# Fitting a minibinder to the helical face of a VapC toxin

How can a small protein grip a surface where oily side chains lie among amides and charges? Hydrophobic groups need snug partners, while polar groups that lose their water need hydrogen bonds in return. A largely helical face of a bacterial VapC family toxin, from a type II toxin-antitoxin system, poses this problem for a 68-residue, three-helix binder.

Target sequence: MKDRVLIDTDIVLLIQRGNVIATNYALDYIATFDRLSFTELTWYEIVRGYRISGVYQQLDTFESFCQNCDILSLDRKSLDCAANIYADLRKCGELIGEVDILIAGIAIANGMGVATGNVKHFARINGLHVENWAL

Starting binder: YIEKAAEVIRENKHGVIILKKLLGMFKLQLEDVKNSEPKSEEDRKEKEKHIRQLTGLIEMIEKLLAQN

Co-folded model of the target and the binder:
């Protein structure tokens, strides 16, 4: 049985670039679950990058693609999960980036894993299923 | 293998829409890569590799979408 995952920002960028490995994982996932999932945080990170570069066609194309994705919200339940992750990681001196903690919080709050190319960071989070889509 | 996943996706209406949107994304990326100015011989080789990867994905998806 395949697991539901949300994909982090790095994976979305790899798909956009036509990276064969990430694209294959994405198509295989869509074949099972109908839609890719990622977060409003990932949307924000990508959109702000397009606005810096001024590449409006790429932005429009990305927004059109998003219409066929599940974009998960950063809600109070997700923030509570993320706060627990932060506290755990800080106590053992293994803190990771704040956006990664928030993404992981959204994943746990929705019963999902994370697909990433940065497995070492997410693997520090107890109880989180992690897949590498960048191999 | 990637073509096999795409064939499964094509079999439903929602999947065809996703493939068309991915195709649009890859085509736009390909134009951007073609228009970039490489800074070194390594950069030029990476550009050519990237063009090949995108062209292959585009051709595969176009072929699948053209089938009746």
């Amino acid at each position: 049985m395949k697991d539901r995952v949300l994909i982090d920002t790095d994976i979305v960028l790899l798909i956009q670039r036509g990276n064969v490995i990430a694209t294959n994982y994405a198509l295989d996932y869509i074949a099972t679950f109908d839609r890719l999932s990622f977060t409003e945080l990932t949307w924000y990170e990508i959109v702000r990058g397009y606005r810096i570069s001024g590449v409006y066609q790429q932005l429009d194309t990305f927004e059109s693609f998003c219409q066929n994705c599940d974009i998960l919200s950063l809600d109070r339940k997700s923030l509570d999960c993320a706060a627990n992750i932060y506290a755990d990681l800080r106590k053992c001196g293994e803190l990771i980036g704040e956006v990664d903690i928030l993404i992981a919080g959204i994943a746990i709050a929705n019963g999902m894993g994370v697909a990433t190319g940065n497995v070492k960071h997410f693997a520090r989070i107890n109880g989180l299923h992690v897949e590498n889509w960048a191999l | 293998y990637i073509e096999k996943a795409a064939e499964v996706i094509r079999e439903n209406k929602h999947g065809v829409i996703i493939l068309k949107k991915l195709l649009g994304m890859f085509k736009l990326q390909l134009e951007d890569v073609k228009n970039s100015e490489p800074k070194s011989e390594e950069d030029r080789k990476e550009k050519e590799k990237h063009i090949r990867q995108l062209t292959g994905l585009i051709e595969m998806i176009e072929k699948l979408l053209a089938q009746n």

All structures and outcomes here are computed, and none is measured in a laboratory. Each variant is built from, and compared with, the best design so far, called the incumbent.

## Variant 1: Q29S and Q53D

Do Q29S and Q53D make the binder bind the target better?

Prediction: Yes, binding goes up. In the binder's second helix, Gln29 rests against target Arg17, whereas the shorter Ser29 hydrogen-bonds to the backbone of target Gln16. In the third helix, Asp53 keeps its predecessor's contact with target Val20, and binder Leu57 gains target Thr23. The new bond may help, though neither edit is tested alone. This variant becomes the incumbent.

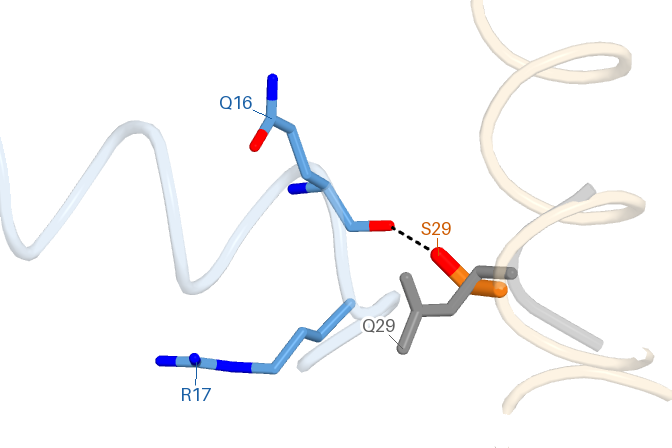
Q29S near target Gln16 and Arg17, with the old side chain gray, the new one orange and target residues blue. Each close-up shows one of several predicted models, with close polar atoms joined by dashes; the text goes by what most predictions agree on, which may be fewer bonds.

## Variant 2: I9L and D53V

What would you expect from I9L and D53V?

Prediction: Expect weaker binding, likely. Ile9, in the binder's first helix, lies against target Leu27, Ile30 and Ala31, but Leu9 holds no lasting contact. Val53 only grazes target Gly18 and Val20, and binder Ile2 and Leu57 lose packing too. Leucine is about as oily as isoleucine but branches differently, so shape may matter on this patch. The incumbent stays.

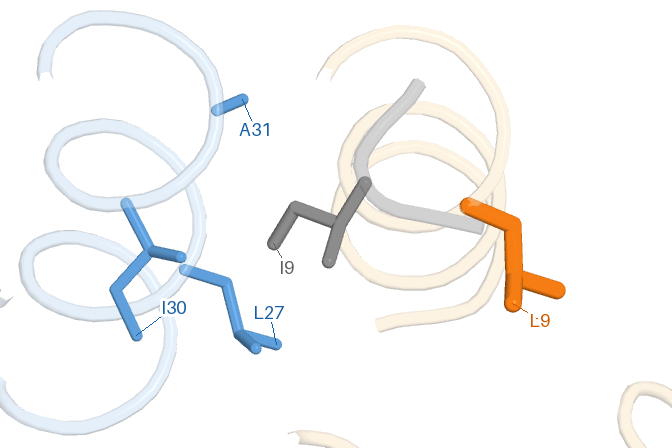
I9L beside target Leu27, Ile30 and Ala31.

## Variant 3: I17E, S29E and E31R

Might the variant with I17E, S29E and E31R bind more poorly?

Prediction: No; it should bind better. All three edits lie in the second helix. Arg31 hydrogen-bonds to target Gln57, where Glu31 had no steady partner. Glu29 trades serine's backbone bond for packing against target Arg17, plausibly a good neighbor for an acid. Glu17, like Ile17, merely brushes target Asn68. Credit cannot be divided, and all three carry forward.

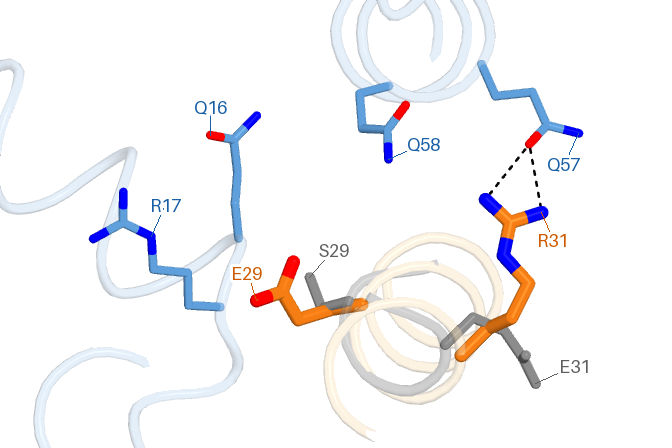
S29E and E31R with target Gln16, Arg17, Gln57 and Gln58.

## Variant 4: Y1F, I2M and R31S

Does the binder bind better with Y1F, I2M and R31S?

Prediction: No, worse. At the binder's N-terminus, Phe1 takes over Ile2's packing on target Thr23, Asn24 and Leu27, while Met2 disengages. Binder Lys4 gains a salt bridge to target Asp28, but binder Ala5 and Ile9 lose packing, suggesting that the first helix shifts. Ser31 also lacks arginine's bond to target Gln57. The edits are dropped.

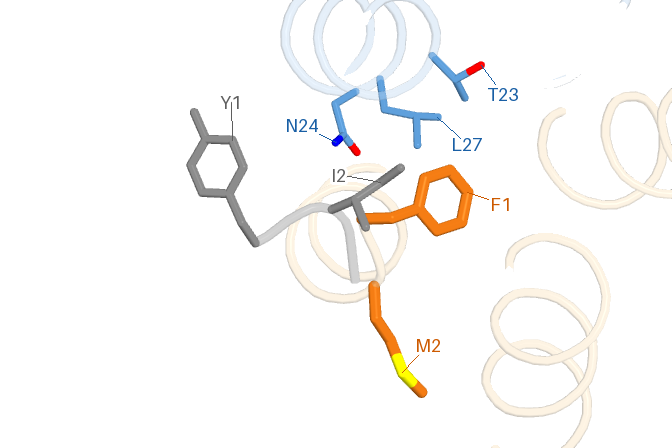
Y1F and I2M near target Thr23, Asn24 and Leu27, with the old binder laid onto the new pose.

## Variant 5: K21S, M25Y and L57Y

Is binding increased, decreased or unchanged by K21S, M25Y and L57Y?

Prediction: Decreased. Lys21, in the second helix, hydrogen-bonds to target Gln67, Asn68 and the Ser64 backbone; little Ser21 only packs against target Phe65. Tyr25 keeps methionine's partners, adding target Phe62 and a bond to target Gln16. Tyr57 leaves target Gly18 and bonds to target Asn24 and the Val20 backbone. These gains may not repay the loss of lysine's network. The incumbent stands.

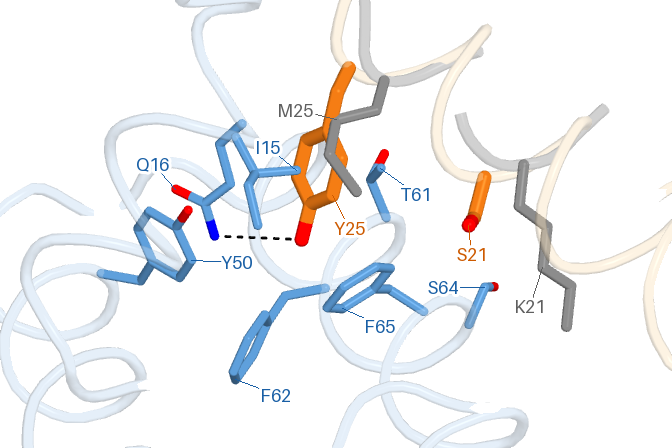
M25Y and K21S among target Ile15, Gln16, Tyr50, Thr61, Phe62, Ser64 and Phe65.

## Variant 6: E17F, I18L and R31E

Does the variant with E17F, I18L and R31E bind less well than the incumbent?

Prediction: Yes, much less well. In the second helix, Leu18 keeps target Ile30 but swaps target Asn68 for Phe65, while Phe17 still only skims target Asn68. Glu31 cannot donate arginine's hydrogen bond to target Gln57. The unedited binder Lys21 also loses its hydrogen bonds, again pointing to their value. Nothing carries forward.

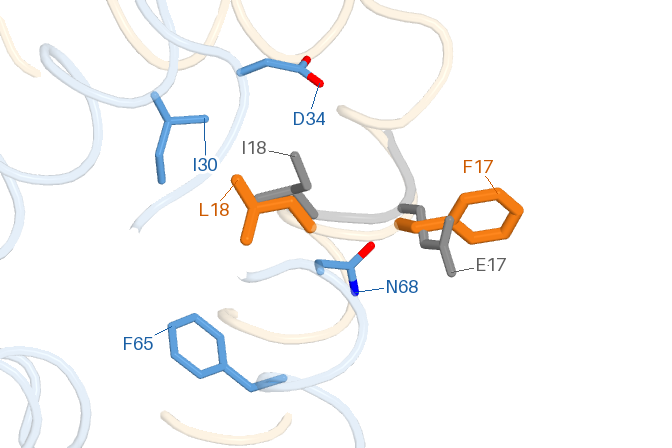
I18L and E17F near target Ile30, Asp34, Phe65 and Asn68.

## Variant 7: Y1H, L22Y and L64I

Do Y1H, L22Y and L64I improve binding?

Prediction: Yes, binding rises. Leu22, in the second helix, touches only target Phe65, but Tyr22 also spans target Ile15, Leu27 and Ile30. Binder Met25 gains target Ile15, and binder Asn12 bonds to target Asp34. His1 remains peripheral and Ile64 has no steady target contact, so the broad ring filling a hydrophobic patch is the likeliest cause, though it is not isolated. This is the new incumbent.

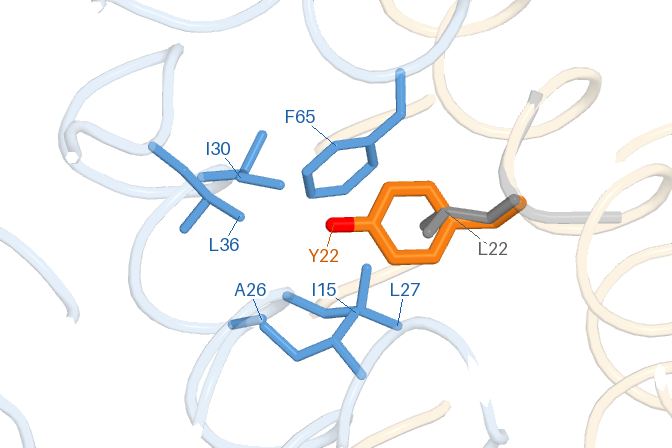
L22Y among target Ile15, Ala26, Leu27, Ile30, Leu36 and Phe65.

## Variant 8: L28V, E29M and L57E

What would you expect if L28V, E29M and L57E were applied?

Prediction: Expect far weaker binding. The model cannot place this variant reliably, so only the old contacts offer clues: binder Leu28 against target Gln57 and Gln58, Glu29 against target Arg17, and Leu57 against target Gly18. Shortening the first, neutralizing the second or charging the third could each be costly. The incumbent stays.

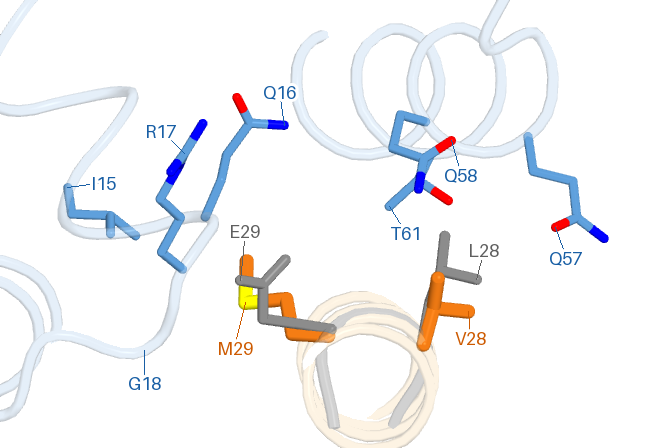
E29M and L28V, laid onto the earlier design's pose, near target Ile15, Gln16, Arg17, Gly18, Gln57, Gln58 and Thr61.

## Variant 9: H14Q and G15A

Might H14Q with G15A be expected to bind more poorly?

Prediction: Yes, far poorer binding is expected. Binder position 14, in the loop before the second helix, goes from grazing target Asn68 to grazing target Arg35. Gly15 has no steady contact, and Ala15 just reaches target Ile30. Further off, binder Ile2 loses target Thr23 and its backbone bond to target Asn24. Perhaps the added methyl disturbs how the helices sit. Neither edit is kept.

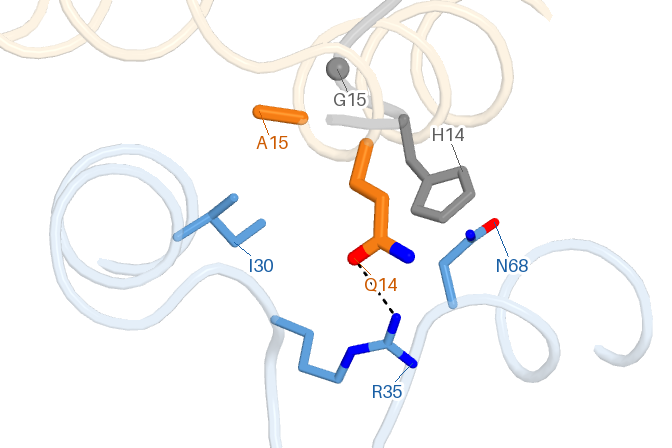
H14Q and G15A near target Ile30, Arg35 and Asn68.

## Variant 10: H1L, H14Q and G15A

Does the binder do better with H1L, H14Q and G15A?

Prediction: No, far worse. Terminal Leu1 hardly meets target Asn24 and loses histidine's light touch on target Asp28. Gln14 again brushes target Arg35, and Ala15 finds no partner. Binder Ile2, Ala5 and Ile9 all lose packing, so an oilier terminus does not appear to rescue the previous pair. The incumbent stands.

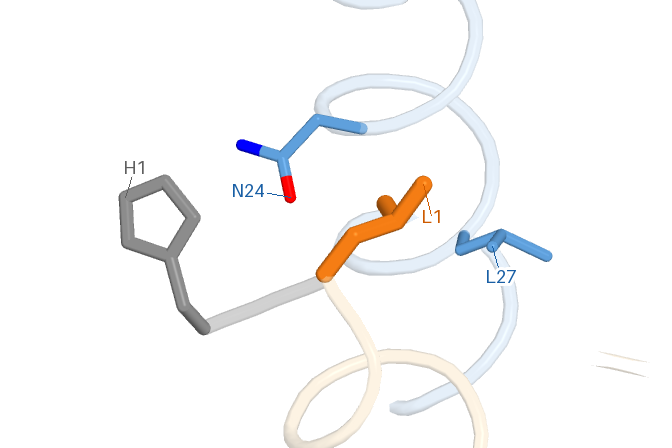
H1L near target Asn24 and Leu27, with the old binder laid onto the new pose.

## Variant 11: N12S, G15A and I18L

Classify the effect of N12S, G15A and I18L on binding.

Prediction: Sharply decreased. Ser12 preserves the binder loop's hydrogen bond to target Asp34, and Ala15 skims target Ile30 and Asp34. Leu18 adds target Ile30 and Phe65 to isoleucine's contact with target Asn68. Yet binder Ile2 lets go of target Thr23 and Asn24, so local gains may come at the first helix's expense. The edits are discarded.

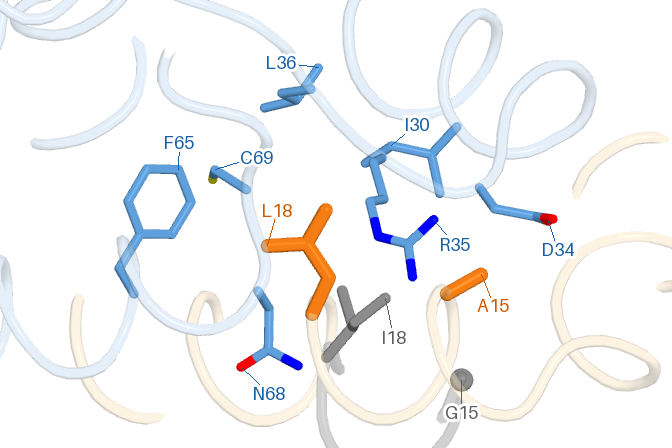
I18L and G15A with target Ile30, Asp34, Arg35, Leu36, Phe65, Asn68 and Cys69.

## Variant 12: H1L, G15A and I18L

Does the variant with H1L, G15A and I18L bind less well?

Prediction: Yes, much less well. Leu18 spreads further, reaching target Leu36, while Ala15 grazes target Asp34 and Leu1 has no lasting contact. Binder Ile2 again loses target Thr23 and Asn24. Extra hydrophobic contact in one place does not seem to ensure a better overall fit. The incumbent stays.

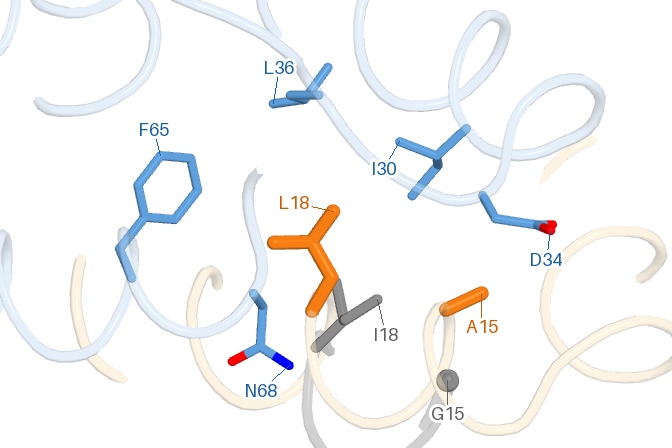
I18L and G15A beside target Ile30, Asp34, Leu36, Phe65 and Asn68.

## Variant 13: G15A, G24A and D32I

Do G15A, G24A and D32I strengthen binding?

Prediction: No, it binds far worse. Neither alanine touches the target steadily. In the second helix, Asp32 hydrogen-bonds to target Gln58, whereas nonpolar Ile32 can only lean on it. Binder Ile2, Ala5 and Ile9 lose packing too. Alanine usually stabilizes helices, but G15A, shared with the preceding variants, is a suspect here. None is retained.

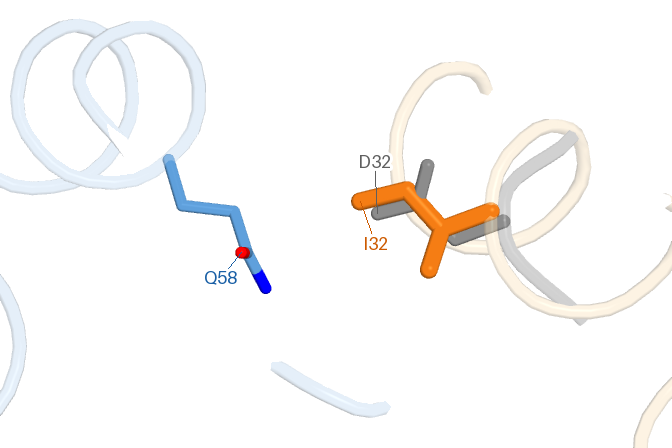
D32I beside target Gln58.

## Variant 14: L54F and L57Q

What would you expect from L54F and L57Q?

Prediction: Expect much weaker binding. In the binder's third helix, Leu54 skims target Arg17 and Gly18, and Leu57 covers target Gly18. No trustworthy placement emerges for the variant, leaving the cause uncertain. Phenylalanine may crowd this spot, or glutamine, like glutamate earlier, may be too polar for it. The incumbent stands.

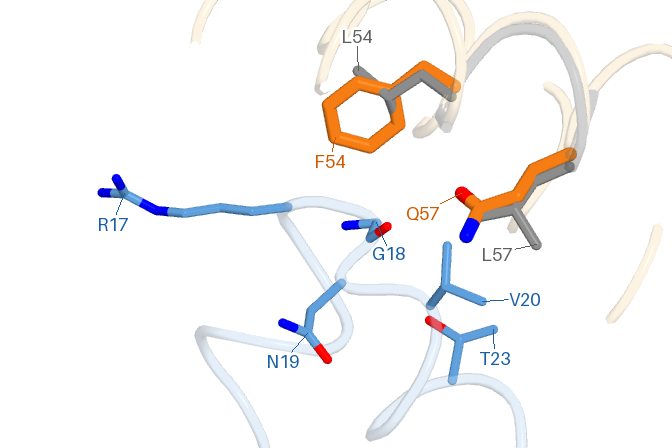
L57Q and L54F, laid onto the earlier design's pose, near target Arg17, Gly18, Asn19, Val20 and Thr23.

## Variant 15: H14Q, G15A and D32I

Might H14Q, G15A and D32I together weaken binding?

Prediction: Yes, far poorer binding is expected. Gln14 and Ala15 make only glancing contacts around target Asp34, and Ile32 again replaces the bond to target Gln58 with packing. Binder Ile2 loses target Thr23, Leu27 and its backbone bond to target Asn24. Every G15A variant loosens Ile2, suggesting a shared disturbance, although that edit never appears alone. The incumbent stays.

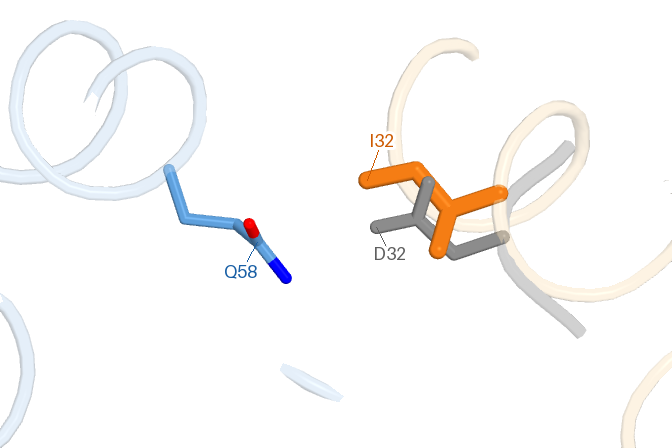
D32I next to target Gln58.

## Variant 16: I18L, Y22I and D32I

Does the binder bind better with I18L, Y22I and D32I?

Prediction: No, worse. Ile22 retains only target Phe65, giving up the ring's reach to target Ile15, Leu27 and Ile30, which supports the case for tyrosine. Leu18 packs widely, even against target Arg35 and Leu36, but Ile32 lacks the bond to target Gln58 and binder Ile2 slips again. The edits are dropped.

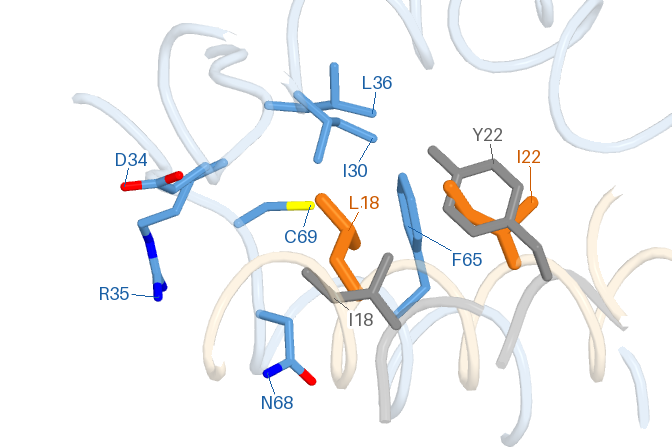
I18L and Y22I among target Ile30, Asp34, Arg35, Leu36, Phe65, Asn68 and Cys69.

## Variant 17: E17T, I18M and E29A

Is binding increased, decreased or unchanged by E17T, I18M and E29A?

Prediction: Decreased. Thr17 loses a faint touch on target Asn68, Met18 adds target Ile30, and Ala29 still meets target Arg17, now without a complementary charge. Binder Lys21 stops packing on target Asn68, and binder Tyr22 loses target Ile15. These modest changes do not single out a cause. The incumbent stands.

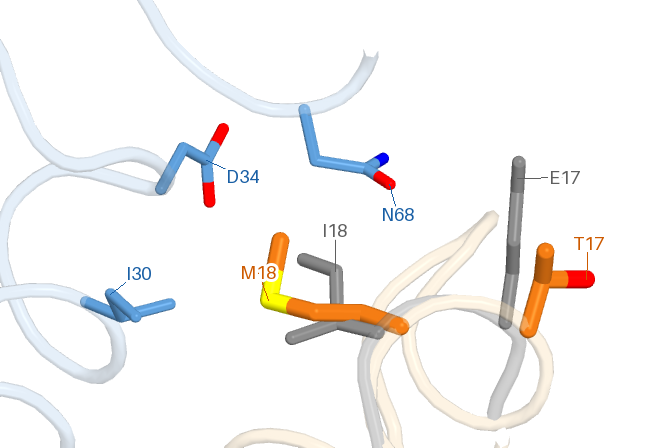
I18M and E17T near target Ile30, Asp34 and Asn68.

## Variant 18: I2S, V8A and I18L

Does the variant with I2S, V8A and I18L bind less well than the incumbent?

Prediction: Yes, much less well. Small, polar Ser2 gives up all of Ile2's contacts with target Thr23, Asn24 and Leu27, and binder Ala5 loses its packing. Ala8 keeps target Ala31, and Leu18 again adds target Ile30 and Phe65. New hydrogen bonds from binder His1 and Asn12 apparently cannot replace the first helix's hydrophobic hold. Nothing carries forward.

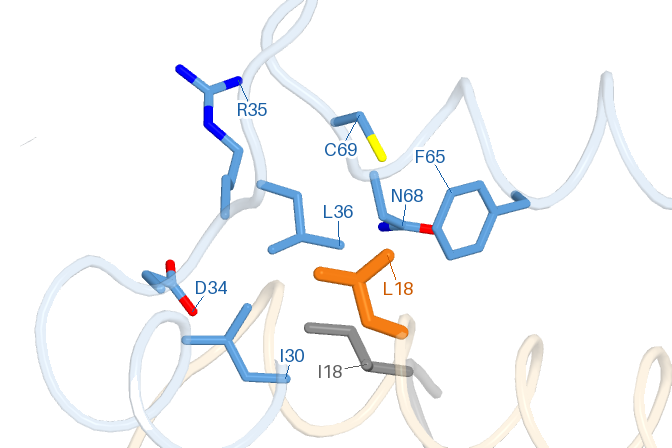
I18L with target Ile30, Asp34, Arg35, Leu36, Phe65, Asn68 and Cys69.

## Variant 19: E17D, L28F and E29D

Do E17D, L28F and E29D make the binder bind better?

Prediction: No, it binds worse. Asp17 still only brushes target Asn68, and Phe28 meets the same target Gln57 and Gln58 as leucine. Asp29 keeps glutamate's charge but is one carbon shorter, and it merely grazes target Gln16, Arg17 and Gln58. Lost reach may matter, though the bulkier ring could also contribute. The incumbent stays.

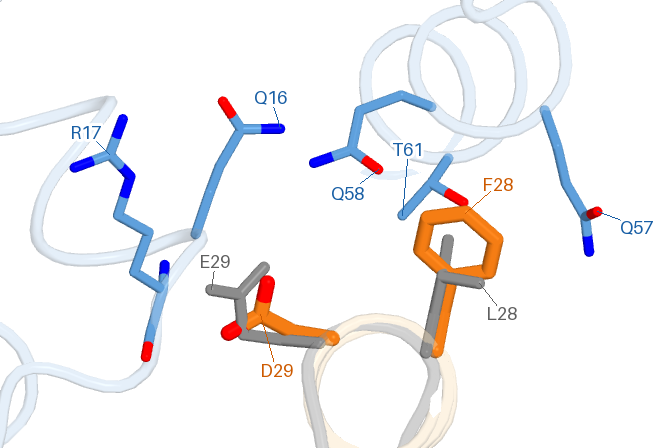
L28F and E29D near target Gln16, Arg17, Gln57, Gln58 and Thr61.

## The resulting design

Variant 7 is the overall best, with a confidently modelled interface and far better predicted binding than the start. It carries Y1H, I17E, L22Y, Q29E, E31R, Q53D and L64I.

Final binder: HIEKAAEVIRENKHGVEILKKYLGMFKLELRDVKNSEPKSEEDRKEKEKHIRDLTGLIEMIEKILAQN

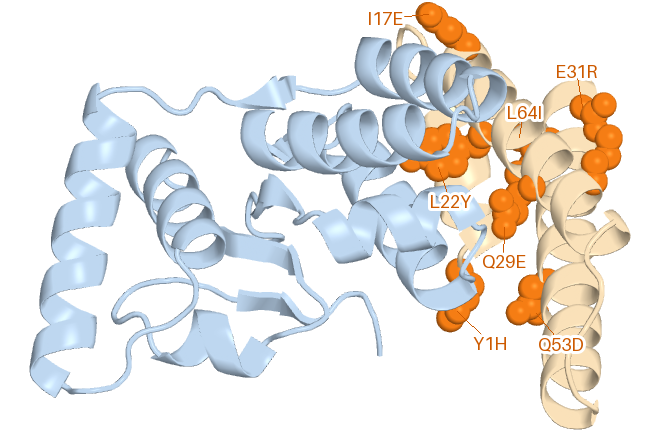
The whole final complex, with the target pale blue, the binder pale orange and side chains that differ from the start as orange spheres.

## What this target wants

The predictions favor a well-fitted hydrophobic center. Binder Tyr22 lays a broad ring across target Ile15, Leu27, Ile30 and Phe65, supported by binder Met25 and Phe26. Branched, oily Ile2 and Ile9 hold the first helix along target Thr23 to Ala31, while binder Leu28 rests on target Gln57 and Gln58 and binder Leu57 covers target Gly18.

Around that center, they favor polar side chains with the reach to meet a partner: binder Lys21 for target Ser64, Gln67 and Asn68, binder Glu29 for target Arg17, and binder Asp32 for target Gln58. Binder Arg31 is less certain, since its bond to target Gln57 is not a steady feature of the final model.

They disfavor alanine at binder position 15, leucine at 18, a smaller residue at 21 or 22, and glutamate or glutamine at 57. Because edits always come in groups, these preferences are inferences. Above all, the predictions discourage gaining contacts in one place while loosening the first helix or breaking binder Lys21's hydrogen bonds.